# Designing a minibinder against a DUF29 domain protein

The target is a DUF29 domain-containing protein from an Alphaproteobacteria bacterium, and the sequence used here may be a single domain of it.

Target sequence: MPDGPRYEDDFYAWTQHQAEVLRTMPVSDNRFDREHVAEEIEDLGKSERDAVRSQIRRIIEHFLKLAYSPAQQPRFDWMHSISDARADLEDKLSPTLRRDVEAALERLYAQARRNATLSLRNFGEQGAAQAFPDECPYSLDEICQQDWYPISPGHDPQTEAK

The site combines helices and loops. The target's helices supply F11, W14, Q18, V21, L22, R34, H36, V37, E40, I41, D43 and L44, while its loops supply Y7, M25 to D29, and R31 to D33. The binder is a 67-residue miniprotein that starts out facing this surface with its second and third helices.

Starting binder: MSEEARELLREAIEVLERFARRHAGSPDAALARRLAEMLRVLARRGAIRGTPERLEFLRYLIREFSD

All structures and binding effects here are computational predictions, with no experimental measurements behind them. Each mutant is made from the incumbent, the best design so far, and compared with it. Changes always refer to binder residues.

## R34->F

With R34->F, in helix 2, the design ranks better. The arginine hydrogen bonds to target Q18 and rests against V21. Phenylalanine gives up that bond but lies across target Q18, V21, L22 and M25, while binder L35 and M38 lose touch with L22. The patch is mostly nonpolar, so covering it with a ring is probably worth more than the hydrogen bond. This mutant becomes the incumbent.

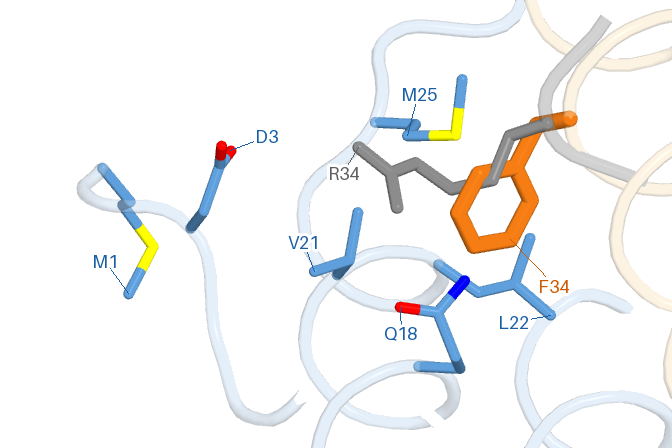
R34->F beside target Q18, V21, L22 and M25, with the old side chain in gray, the new one in orange and target residues in blue. Only one of the repeated predictions is pictured each time, with dashes for its possible hydrogen bonds; the description keeps to bonds found in a majority of the models.

## D28->E

D28->E, near the start of helix 2, has a strongly negative predicted effect. Both acids hydrogen bond to target S28, including its backbone, and the only contact lost is between binder P27 and target P26. The longer side chain may hold the loop at a less favorable distance, but the contacts do not explain so large a drop. D28 stays.

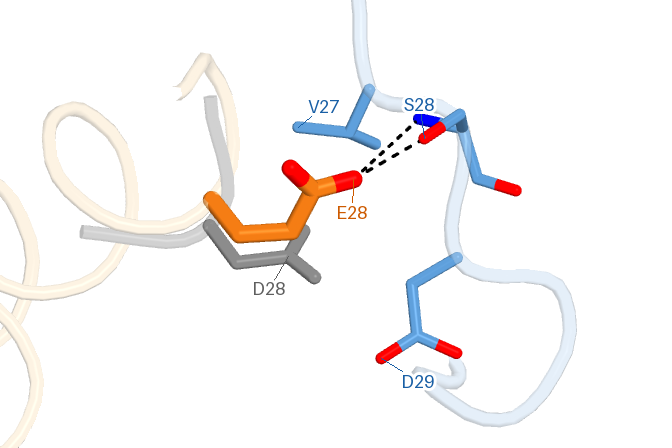
D28->E next to target V27, S28 and D29.

## F57->H

The F57->H mutant ranks far worse. In the incumbent, this helix 3 phenylalanine leans on target V37 and E40. The mutant cannot be placed reliably on the target, so there are no new contacts to compare. Histidine is smaller and more polar, and plausibly makes a poorer cover for the valine. The change is dropped.

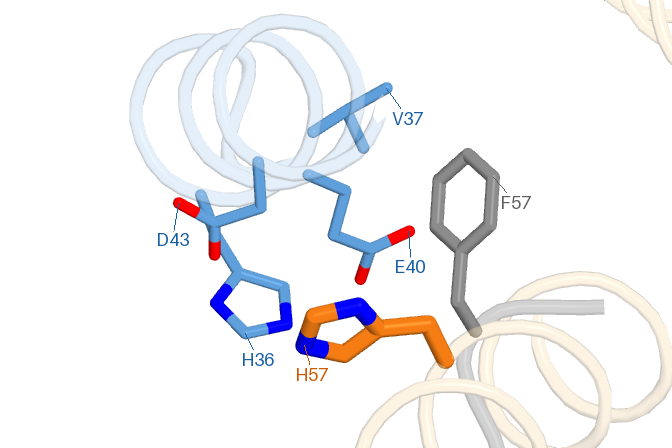
F57->H with target H36, V37, E40 and D43.

## R45->M

R45->M leaves the modelled interaction about as strong as before. At the end of helix 2, the arginine touches target F11, forms a salt bridge with E48 and hydrogen bonds to the backbone of D91. Methionine trades the polar links for contact with Y7, still touching F11. Those links appear to be replaceable, but the incumbent keeps R45.

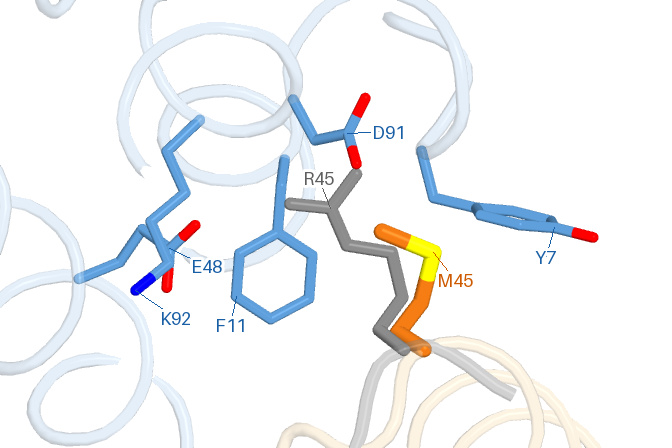
R45->M among target Y7, F11, E48, D91 and K92.

## F34->I

Under F34->I the modelled interaction gets much weaker. The phenylalanine spans target Q18, V21, L22 and M25, whereas the isoleucine mutant has no dependable predicted binding position. A shorter, branched side chain probably cannot cover the same area, which suggests that being hydrophobic is not enough here. F34 is retained.

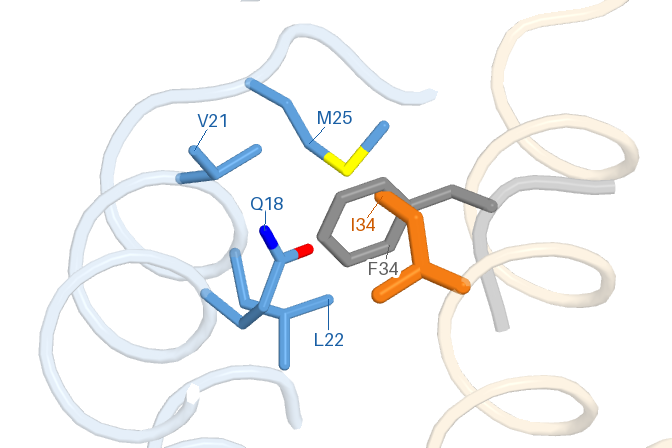
F34->I facing target Q18, V21, L22 and M25.

## L31->K

L31->K ranks far worse. The leucine, in helix 2, sits among target M25, V27 and F32, and with lysine the prediction fails to settle on a trustworthy complex. The likely cost is that of pushing a charged group between nonpolar side chains. The incumbent is unchanged.

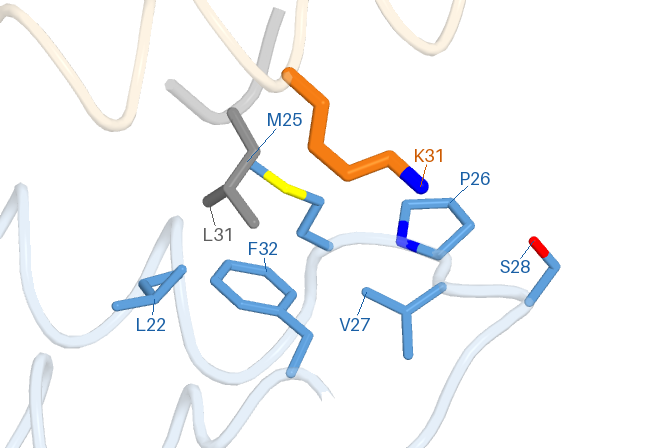
L31->K with target L22, M25, P26, V27, S28 and F32.

## L42->I + A47->L

The predicted effect of L42->I + A47->L is negative. In helix 2, L42 touches target F11 and L44, but isoleucine reaches only L44. In the following loop, leucine contacts target F11 just as the alanine does. Binder P27 also slips away from target P26. Poorer coverage of F11 from position 42 may contribute, though the two changes cannot be separated. Neither is kept.

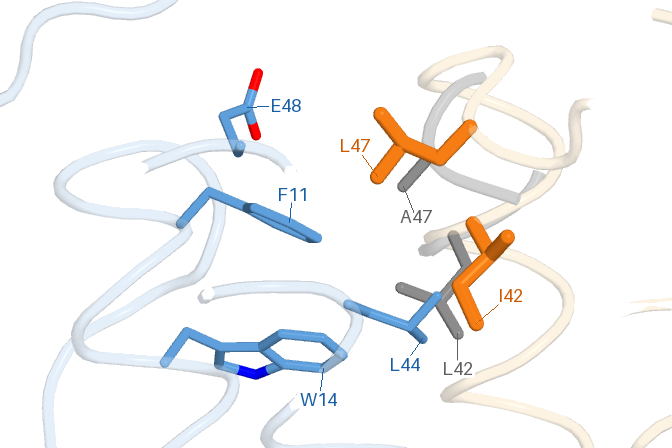
L42->I + A47->L near target F11, W14, L44 and E48.

## V41->I

V41->I ranks about level with the incumbent. Valine and isoleucine both meet the aromatic rings of target Y7 and W14 from helix 2. The extra carbon seems to fit without finding a new partner, and V41 remains.

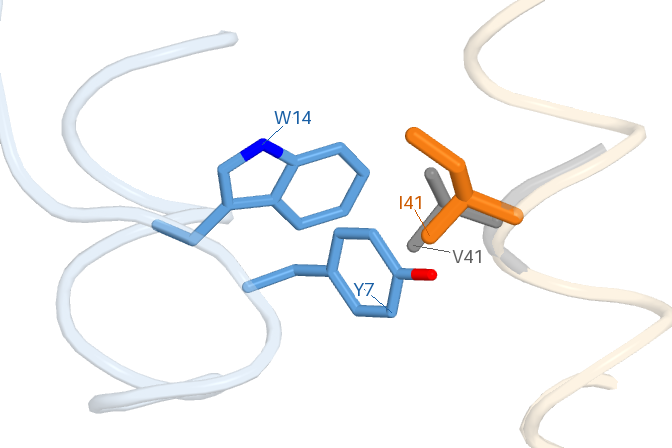
V41->I against target Y7 and W14.

## P27->S + V41->I

With P27->S + V41->I the modelled interaction gets weaker. At the start of helix 2, proline rests against target P26, whereas serine only grazes P26, V27 and S28. Position 41 keeps its contacts with target Y7 and W14. Because V41->I alone is neutral, the serine is the likelier cause, perhaps because it is too small to keep hold of P26. The pair is set aside.

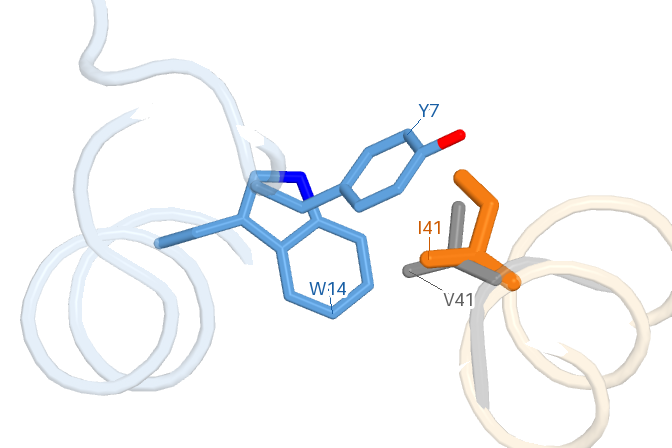
The V41->I change of this mutant, with target Y7 and W14.

## F34->Y

The design ranks far worse with F34->Y. Tyrosine keeps the phenylalanine's contacts with target V21, L22 and M25 and hydrogen bonds to Q18, but the binder shifts on the target. Binder D28 loses its bonds to target S28 and takes up the backbone of F32, while binder P27 moves from target P26 to N30. Accommodating the hydroxyl seems to upset the hold on this loop, so a new hydrogen bond need not be a net gain. F34 stays.

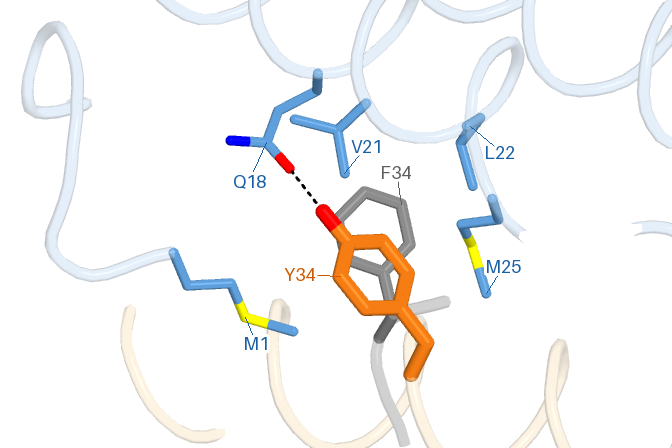
F34->Y with target M1, Q18, V21, L22 and M25.

## L35->F

For L35->F, the predicted effect is strongly negative. The incumbent's leucine touches target F32 from the middle of helix 2, and the mutant yields no credible arrangement of the two proteins. A rigid ring may be too bulky for this spot, although that cannot be checked without reliable contacts. The leucine is kept.

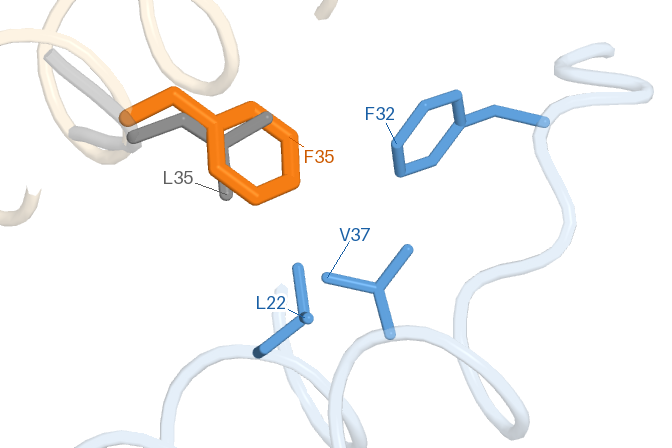
L35->F near target L22, F32 and V37.

## F57->Y

F57->Y makes the modelled interaction much weaker. Tyrosine touches and hydrogen bonds to target H36 and stays against E40, but it loses the phenylalanine's contact with V37. Binder R54 also leaves target L44, and binder A47 leaves F11. Together with the histidine result, this suggests that the position needs a nonpolar ring seated on V37. The incumbent stands.

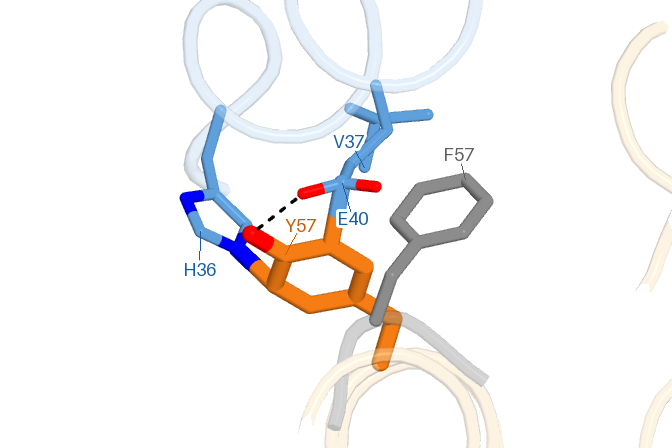
F57->Y alongside target H36, V37 and E40.

## L31->M

The predicted effect of L31->M is roughly neutral. Methionine keeps the leucine's contacts with target M25, V27 and F32 and extends to target L22 and R34. There is evidently room for a longer uncharged side chain, but its flexibility may offset the wider reach. The change is not carried forward.

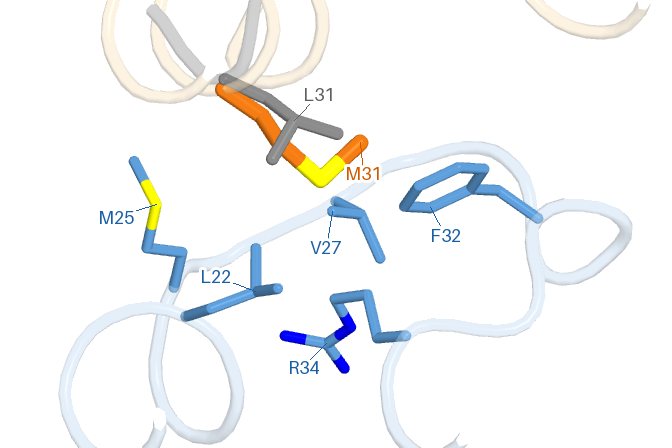
L31->M among target L22, M25, V27, F32 and R34.

## L31->Y

With L31->Y the modelled interaction gets stronger. Tyrosine adds target L22 and R34 to the leucine's partners M25, V27 and F32. Contacts around target F32 also rearrange, with binder F19 and D28 arriving as L35 and Y60 leave. Methionine reaches the same target residues without a gain, so the benefit probably comes from how a broad, rigid ring fills the space. This mutant is the new incumbent.

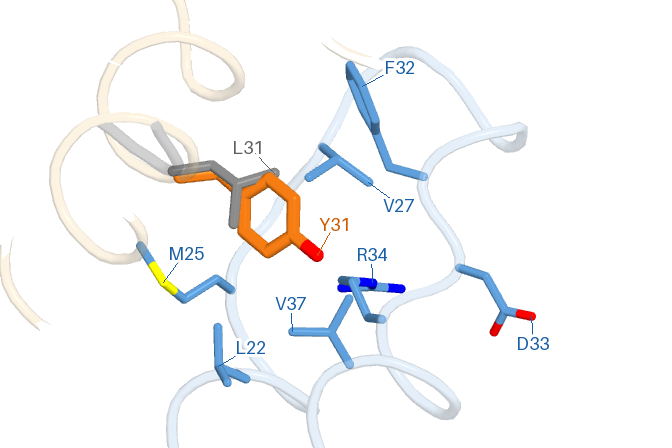
L31->Y with target L22, M25, V27, F32, D33, R34 and V37.

## R54->N

R54->N, in helix 3, ranks worse. The arginine forms a salt bridge with target E40 and lies along L44. Asparagine is short and uncharged and hardly reaches either. The loss probably reflects both the missing charge pair and the missing nonpolar contact. R54 is retained.

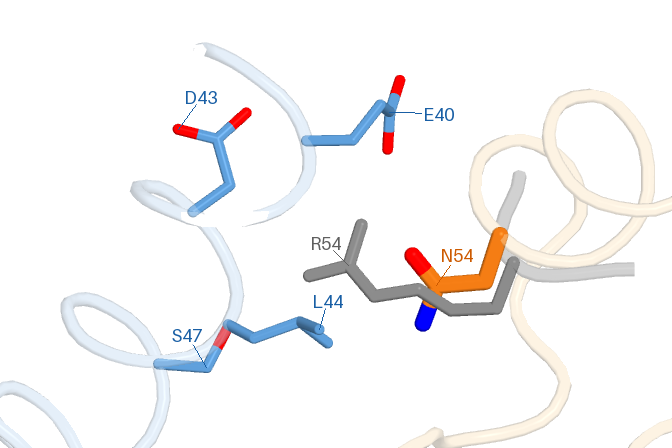
R54->N opposite target E40, D43, L44 and S47.

## L42->F

L42->F makes no clear difference to the ranking. In this incumbent, the leucine touches target F11, W14 and L44. Phenylalanine keeps these and adds I41, and binder D28 gains a salt bridge with target R31. The position seems to tolerate a larger hydrophobic group without rewarding it, so L42 stays.

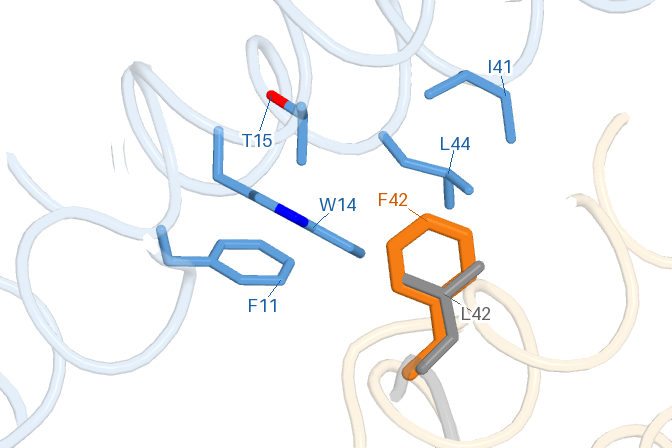
L42->F among target F11, W14, T15, I41 and L44.

## F34->I + R44->Y

The F34->I + R44->Y mutant ranks worse. Isoleucine holds on to target M25 but loses the ring's contacts with Q18, V21 and L22. Further along helix 2, tyrosine gives up the arginine's hydrogen bond to target Y7 and only brushes that residue. The shrunken coverage at position 34 fits the earlier F34->I result. The drop is milder this time, but the incumbent also differs, so R44->Y cannot be credited with softening it. Both changes are discarded.

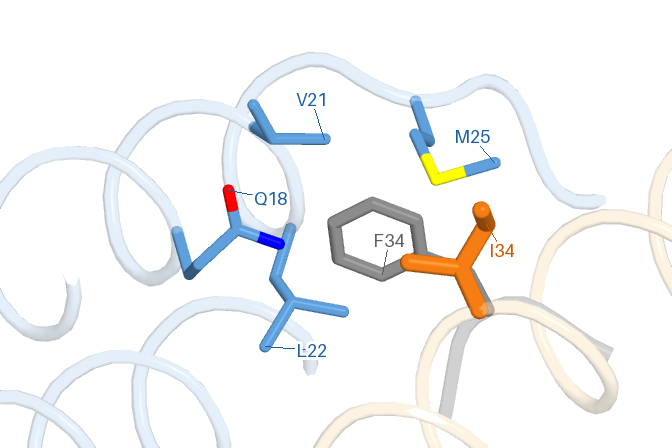
The F34->I change of this mutant, with target Q18, V21, L22 and M25.

## P27->E + R45->H

P27->E + R45->H has a positive predicted effect. Glutamate keeps the proline's contact with target P26. Histidine gives up the arginine's links to target E48 and D91, stays against F11, and gains contact with L44 and a hydrogen bond to Y7. Elsewhere, binder D28 and Y31 gain hydrogen bonds to the backbones of target D29 and L22, respectively, while binder V41 leaves Y7 and L42 leaves F11. Helix 2 may be better seated at both ends, but neither change is tested alone, so the credit belongs to the pair. Both are carried forward.

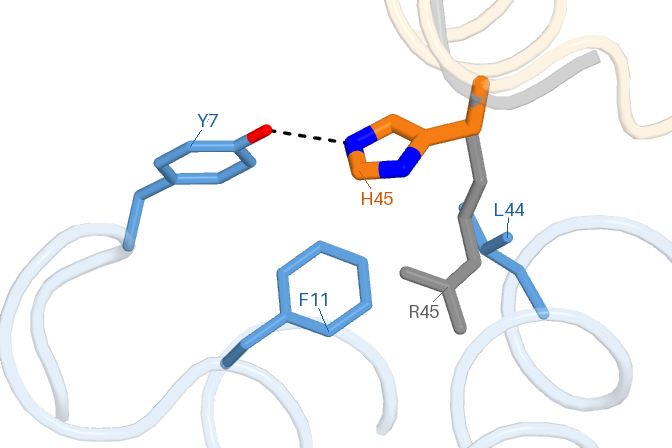
R45->H with target Y7, F11 and L44, shown with the old binder laid onto the new pose.

## The resulting design

The best design overall carries P27->E + L31->Y + R34->F + R45->H. It ranks far better than the starting binder, and its interface is predicted with confidence.

Final binder: MSEEARELLREAIEVLERFARRHAGSEDAAYARFLAEMLRVLARHGAIRGTPERLEFLRYLIREFSD

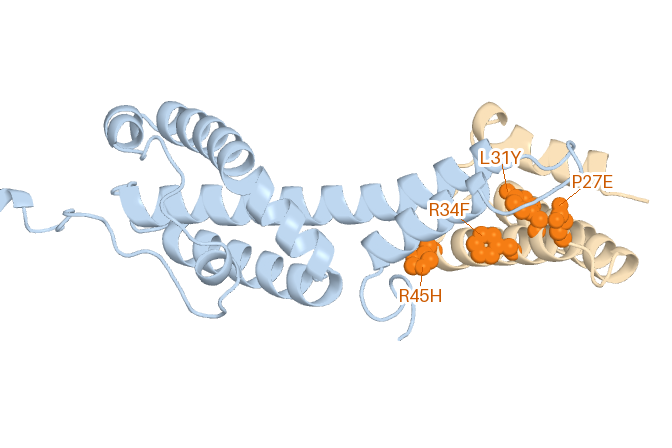
The whole final complex, with the target in pale blue, the binder in pale orange and side chains that differ from the start as orange spheres.

## What this target wants from a binder

The predictions favor aromatic rings on helix 2 over the nonpolar patch around target L22 and M25. Binder position 31 does best with tyrosine, which in the final model also hydrogen bonds to target R34 and the backbone of L22. Position 34 prefers phenylalanine. Further along, binder L35 meets target F32 and V37, and M38 covers target W14, Q18, L22 and I41, although position 38 is never varied. Positions 41 and 42 accept somewhat larger hydrophobic side chains with no predicted gain.

At the ends of that helix, the models favor a short aspartate at binder position 28 to hydrogen bond with the target's S28 loop, and E27 together with H45, the latter reaching target Y7, F11 and L44. On helix 3, they favor a nonpolar phenylalanine at 57 against target V37 and a long, positive arginine at 54 to pair with target E40.

The changes to avoid, by these predictions, are lysine at binder position 31, isoleucine or tyrosine at 34, phenylalanine at 35, histidine or tyrosine at 57, glutamate at 28, asparagine at 54 and probably serine at 27. Even a single added hydroxyl or methylene can sharply weaken predicted binding, so a new contact is worth pursuing only if the existing fit survives it.